Reading a nanobody interface on 2'-5' RNA ligase

The target is a 2'-5' RNA ligase from Actinomycetes, possibly a single domain of the protein. Its sequence is: MRRHLSIALRGPAAEPLERLRQVWDPRMADVVPAHVTLVYPEETLDESLLLERAESRFGEQPPFRLSLGGVFAMDGGVFVRVLDVDGAWAGLRRLLLAPPMVPVDFPPHVTIAHPRTSAQGARCHAALAGRELAGEFRVKEIQFTETGAGSFSVLRQFCLGSARTVSGGADRLQGRFLQ

The binder is a nanobody (VHH), which starts as: EVQLVESGGGLVQAGGSLRLFCAASGFTFPEFSMAWLRQAPGKRREWVADINLFGVPMYADSVKDRFTISRDNAKNTVSLQMNSLKPEDTAIYFCARRGGFSDSLIARGEEDYDYWGQGTQVTVSS

Predicted complex (target, then binder):
Amino acid sequence: MRRHLSIALRGPAAEPLERLRQVWDPRMADVVPAHVTLVYPEETLDESLLLERAESRFGEQPPFRLSLGGVFAMDGGVFVRVLDVDGAWAGLRRLLLAPPMVPVDFPPHVTIAHPRTSAQGARCHAALAGRELAGEFRVKEIQFTETGAGSFSVLRQFCLGSARTVSGGADRLQGRFLQ
Amino acid sequence: EVQLVESGGGLVQAGGSLRLFCAASGFTFPEFSMAWLRQAPGKRREWVADINLFGVPMYADSVKDRFTISRDNAKNTVSLQMNSLKPEDTAIYFCARRGGFSDSLIARGEEDYDYWGQGTQVTVSS
């Protein structure tokens, strides 16, 4: 089982992306919705420290934007570039992966066809090469997820900017989800 | 057919330098991350360095600041410049292509590479 900090891509803007994922990698698409990984388990030497940092930092992070871009192939899979419009994806990574963690430099992306779950990578890339996908997403939450053995679960969910919208208990929780 | 052919190994005195080359063929080289691993006598293969398709390198702590990995997508080659060599760098060095058997972009186990070269011997004498 592998655990990630992950950003789910939701709403009408995600529908074209999900249709491509269903065509080219139905095994993955039936289990895991479209998402952008924020932190990989290999970058995390200490999960407890990572989650402590997440609790501290995500409450202070305003909701931010991600947008889709060009299709590319990597290591036998096919992906879509993600534009870090506000720099928040990179900024959060820098804060979360400060020493002693082991950050790896790579661009944010979303998977259309993964080589583990789809043998169609070459055909997928041939069909989609040169395309630019449209879609902008307002990120309001980040998930701590667990994947493996054909399963996907959300272990924790973090609402962005929740520390700045403080009120009574129920109101506080309601305010977090409504932002 | 996927092929990876290493060259540039040899015998060198401690403190010396060598440059290894890997010639790749049979696949769309610019779409793949590439790595160097090494195997000392009686040990498991260990990760030394990798370079992703964007040209971003990563290094094992034991070789950081002494080794430089680079790639040339026009020539389908990966190279490893090894400076300040030590006797503990003595090993067979393998060029490897990252495969799709792992769901991690940064995994460094032997199972994360789907094709390997035959290796080139580097021997560092004291």

The site on the target takes in strand residues R2, F72 to M74, R81 and H109, helix residues E42, E43 and H125, and loop residues Y40, D75, G76, V102 to P107 and H114 to R116. Numbering is sequential along each chain and follows no antibody scheme. All structures and outcomes here are computed, with binding judged from predicted interfaces rather than measured. Each step edits the current lead, the best design so far, and is compared with it.

In the binder's CDR1, S33 hydrogen bonds to target D75 through both backbone and side chain. What does S33K do?

It scores far below the starting design, and the prediction cannot place the variant reliably. Lysine might seem a natural partner for aspartate, but it is probably too long for a spot where a small hydroxyl already reaches D75.

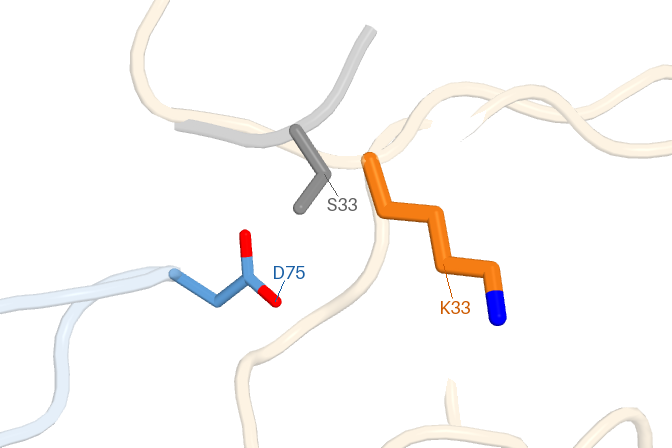
S33K beside target D75, with the old side chain gray, the new one orange and target residues blue. Each close-up shows one of several predicted models, with close polar atoms joined by dashes; a bond that most other predictions lack is treated as absent in the text.

Binder G100, in CDR3, only grazes target D75, P115 and R116. How does G100Q fare?

Predicted affinity decreases sharply, and no dependable binding geometry emerges. Such light contacts do not explain the loss, though the loop may need glycine's small size or its unusual backbone angles.

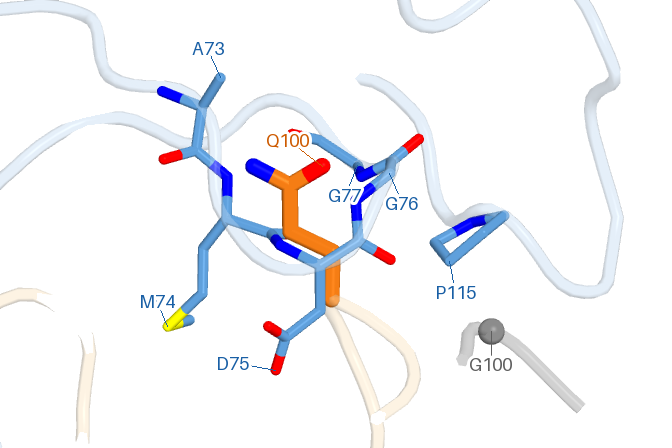
G100Q laid onto the earlier design's pose, with target A73 to G77 and P115.

Further along CDR3, R108 brushes target V104. What follows from reversing its charge with R108D?

The variant scores far below the current lead, and its position on the target is uncertain. Contact with V104 hardly accounts for this. The arginine may support the shape of CDR3, or an added negative charge may suit a site bearing several acids poorly.

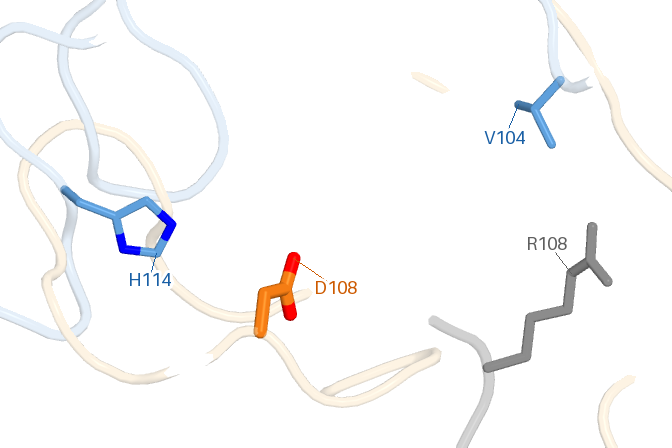
R108D laid onto the earlier design's pose, with target V104 and H114.

I106, also in CDR3, rests against target E42, E43 and V104. Where does I106N rank?

It scores below the current lead, with no trustworthy model of the complex. Isoleucine probably covers the valine and the carbon stems of the glutamates, a job for which a polar amide is less fit.

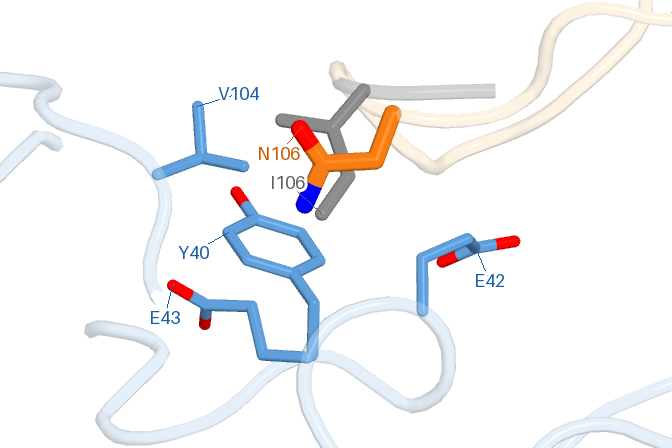
I106N among target Y40, E42, E43 and V104.

Binder D103 forms a salt bridge with target R2, while G100 lies lightly against target D75, P115 and R116. What happens when CDR3 takes both G100Y and D103N?

There is a large decrease in predicted affinity, and the binder finds no convincing placement. Tyrosine may crowd the loop, as glutamine perhaps did, and asparagine lacks the charge for a salt bridge. This step cannot separate the two effects.

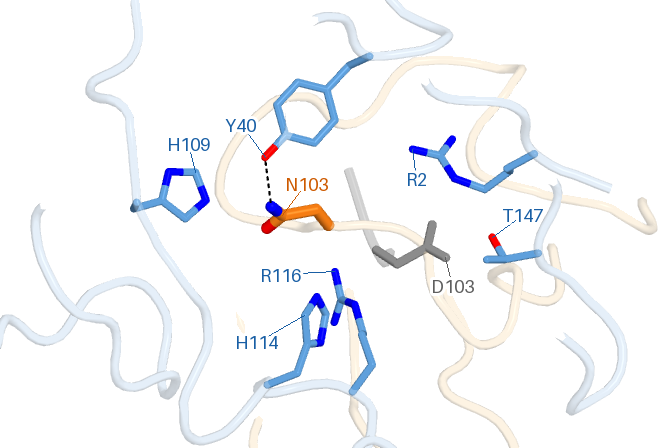
D103N with target R2, Y40, H109, H114, R116 and T147.

In CDR2, V56 leans on target D105. What is the effect of V56N?

Predicted affinity increases, and the variant becomes the current lead. N56 keeps the contact and adds a hydrogen bond to the backbone of D105. The gain likely comes from giving a polar group on that target loop a partner, which valine's side chain cannot be.

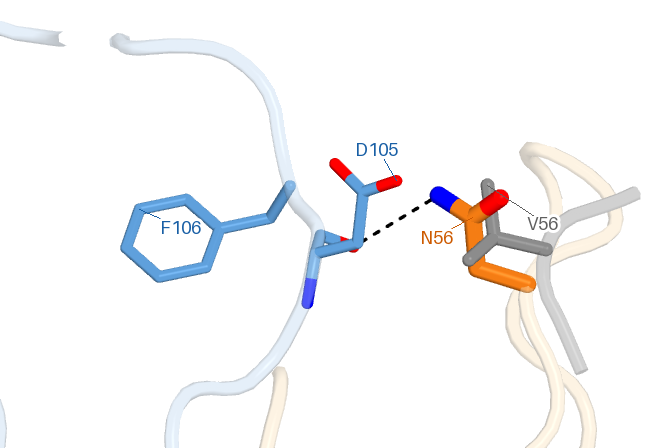
V56N next to target D105 and F106.

Nearby in CDR2, L53 touches target M74. How does the isomer swap L53I compare?

It scores above the current lead and is carried forward with V56N. I53 reaches target F72 as well as M74. With size and hydrophobicity nearly unchanged, shape is the probable reason: branching closer to the backbone seems to fit this nonpolar patch better.

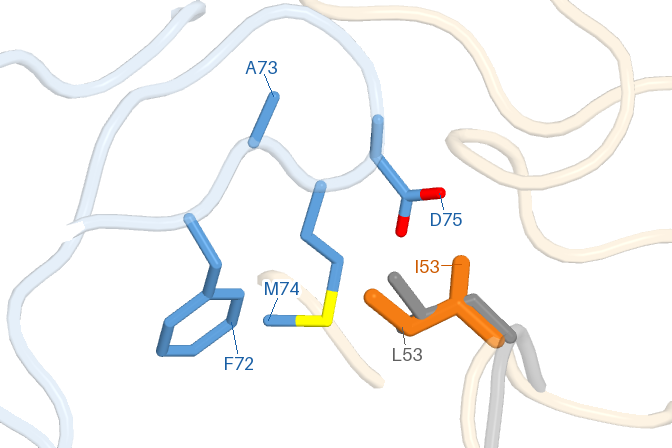
L53I against target F72, A73, M74 and D75.

Binder N52, in CDR2, hydrogen bonds to the backbone of target D105. What comes of N52Y?

The variant scores about level with the current lead, so N52 stays. Tyrosine gives up the hydrogen bond and lies against target V104 and F106. The new nonpolar contact may roughly repay the lost polar one.

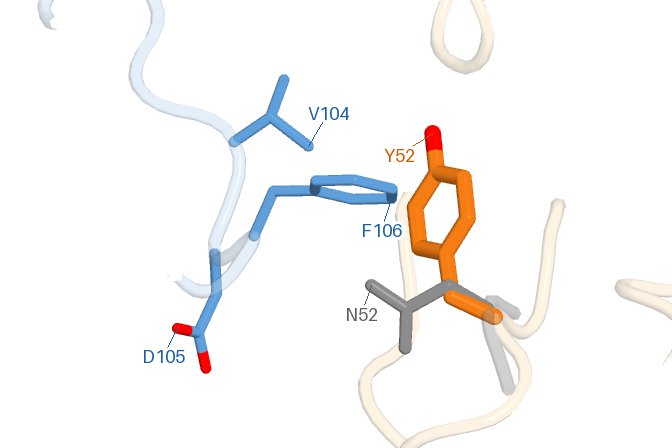
N52Y alongside target V104, D105 and F106.

In the current lead's CDR3, F101 skims target R116, and L105 sits against target F79, H114 and P115. What do F101Q and L105F do together?

They increase predicted affinity, and both join the current lead. Q101 still only skims R116, whereas F105 settles among target Y40, M74, F106 and H109. A larger ring plausibly fills this aromatic-rich hollow well, but neither edit is tried alone, so the credit belongs to the pair.

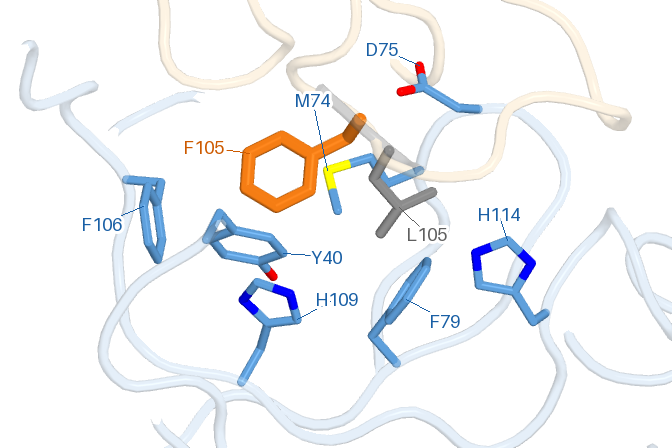
L105F with target Y40, M74, F79, F106, H109 and H114.

E31, in CDR1, contacts target A73 and shares a backbone hydrogen bond with target D75, while N56 in CDR2 bonds to the backbone of target D105. How does E31F combined with N56V turn out?

This pair scores far below the current lead. F31 retains the old contacts and also meets target H125, while V56 touches D105 without a hydrogen bond. Elsewhere, binder N52 loses its bond to D105 and binder F54 leaves target M74. Undoing V56N probably costs something, though this step alone cannot divide the blame.

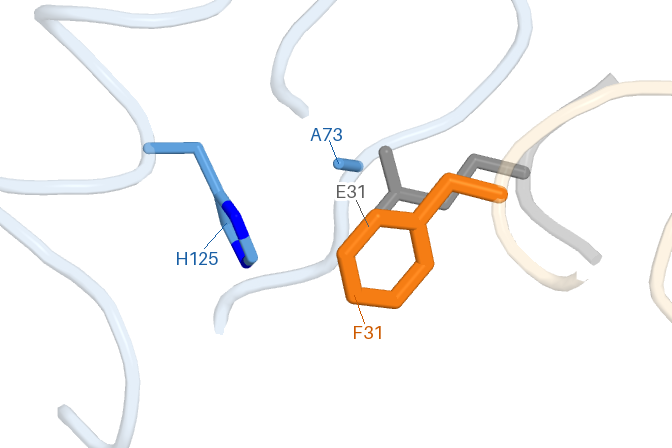
E31F, in the variant also carrying N56V, with target A73 and H125.

Now leave N56 in place. With E31 touching target A73 and bonded to the backbone of D75, what does E31F do by itself?

Predicted affinity again decreases greatly, so this edit is harmful on its own. F31 keeps both contacts and adds H125, which leaves the loss unexplained by contacts. Perhaps the position favors a charged, well-hydrated side chain over a bulky ring. Touching more of the target does not guarantee a better design.

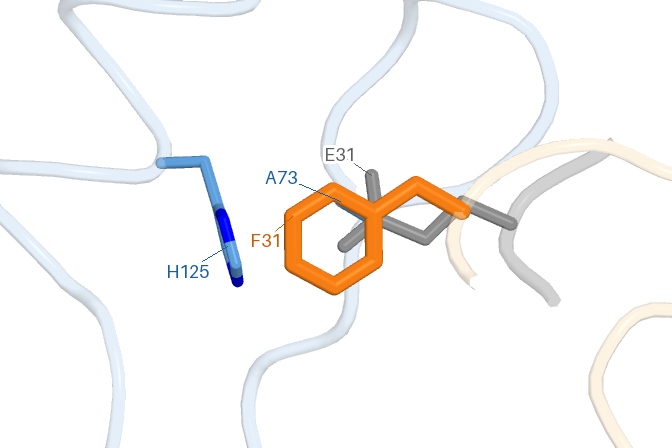
E31F alone, with target A73 and H125.

F54 in CDR2 lies against target F72, M74 and P107, and R98 in CDR3 forms a salt bridge with target D75. What results from F54M with R98K?

The design scores far below the current lead. M54 contacts target F106 and P107 but neither F72 nor M74, and K98 touches D75 without the salt bridge. Binder N56 trades its bond to the D105 backbone for one to that residue's side chain, and binder G100 loses a backbone bond with target R116. Either edit could be responsible: methionine lacks the flat ring, and lysine keeps arginine's charge without its reach or forked tip.

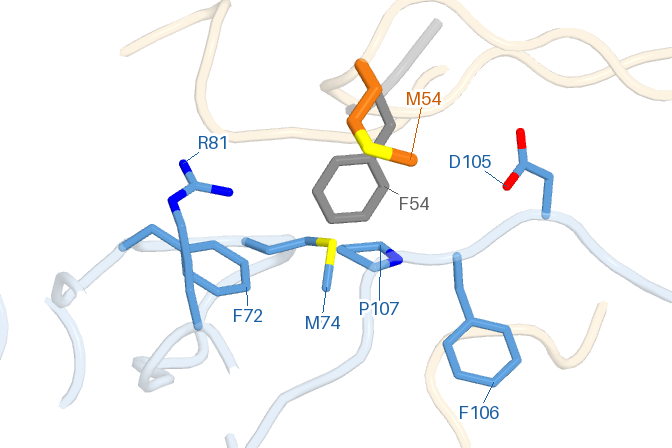
F54M amid target F72, M74, R81, D105, F106 and P107.

In the current lead, CDR3 residue R108 still makes only glancing contact with target V104. How does R108D behave in this background?

Once more, predicted affinity decreases steeply. D108 has no lasting contact with the target, binder R98 loses its salt bridge to target D75, and binder I106 parts from target Y40. These distant losses suggest that R108 helps hold CDR3 in its binding shape.

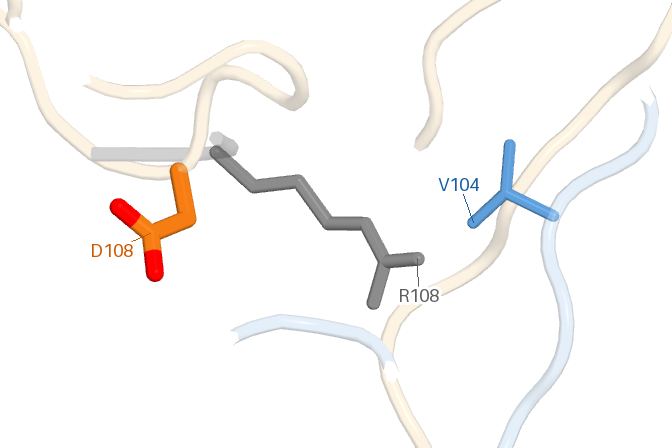
R108D near target V104.

Back in CDR1, S33 still holds target D75 by backbone and side-chain hydrogen bonds. What about S33F?

It scores far below the current lead. F33 presses against target M74 and D75 and keeps only the backbone bond. Binder E31 gains a hydrogen bond to target H125, binder F54 exchanges target M74 for R81, and binder N52 and N56 both lose the D105 backbone. The ring seems to push CDR2 out of position. Together with S33K, this suggests a need for a small hydrogen-bonding residue.

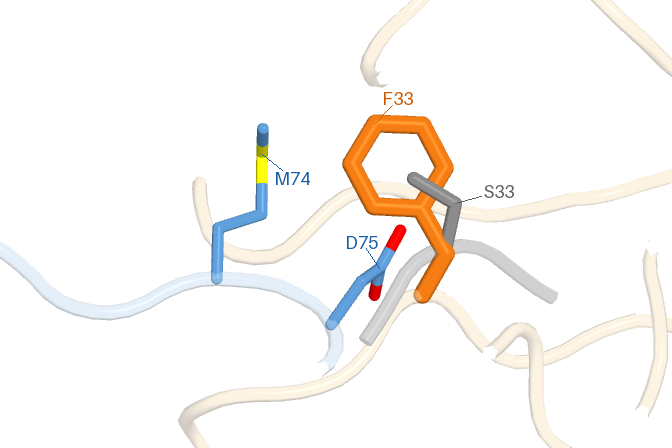
S33F beside target M74 and D75.

CDR3 residue S104 makes faint contact with target R2, Y40 and E42 in the current lead, and E31 meets target A73 and the D75 backbone. Where does E31F plus S104D land?

Predicted affinity decreases by a wide margin. F31 again adds target H125. D104 contacts target Y40, forms a salt bridge with R2 and hydrogen bonds to H4, but sits near the like charge of E42, which may offset those gains. Since E31F alone causes a large loss, the effect of S104D remains unknown.

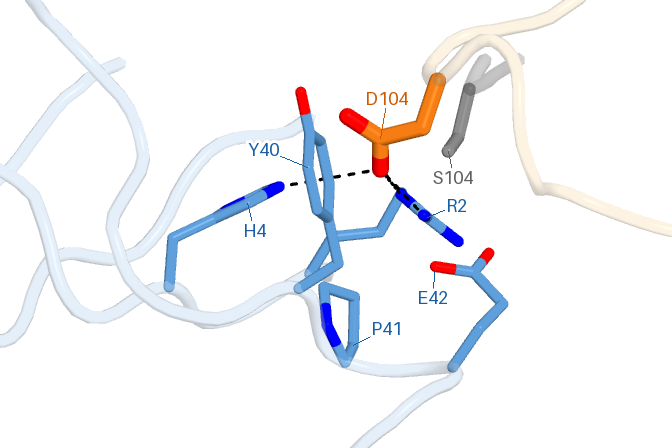
S104D with target R2, H4, Y40, P41 and E42.

The best design of the series carries L53I, V56N, F101Q and L105F. It scores far above the start, and its interface is predicted with confidence. Its sequence is: EVQLVESGGGLVQAGGSLRLFCAASGFTFPEFSMAWLRQAPGKRREWVADINIFGNPMYADSVKDRFTISRDNAKNTVSLQMNSLKPEDTAIYFCARRGGQSDSFIARGEEDYDYWGQGTQVTVSS

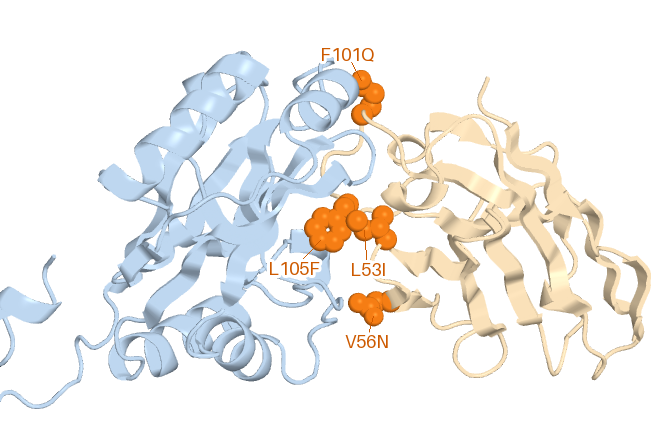
The whole final complex, with the target pale blue, the binder pale orange and side chains that differ from the start as orange spheres.

The predictions favor a binder that surrounds target D75 with the backbone of residue 31, a small hydroxyl at 33 and, probably, arginine at 98. They favor hydrophobic residues on target F72 and M74, with isoleucine preferred to leucine at 53 and the F54 ring alongside. The backbone of target D105 suits asparagine at 56 and at 52, where tyrosine does about as well. In CDR3, they favor glycine at 100, phenylalanine at 105 paired with glutamine at 101, a nonpolar side chain at 106 and arginine at 108. The best design also keeps D103, now in a salt bridge with target R116.

The predictions argue against large side chains at binder positions 33 and 100, phenylalanine at 31, asparagine at 106, aspartate at 108, and F54M combined with R98K. They also counsel care with residues that hardly touch the target, since these may shape the loops that do.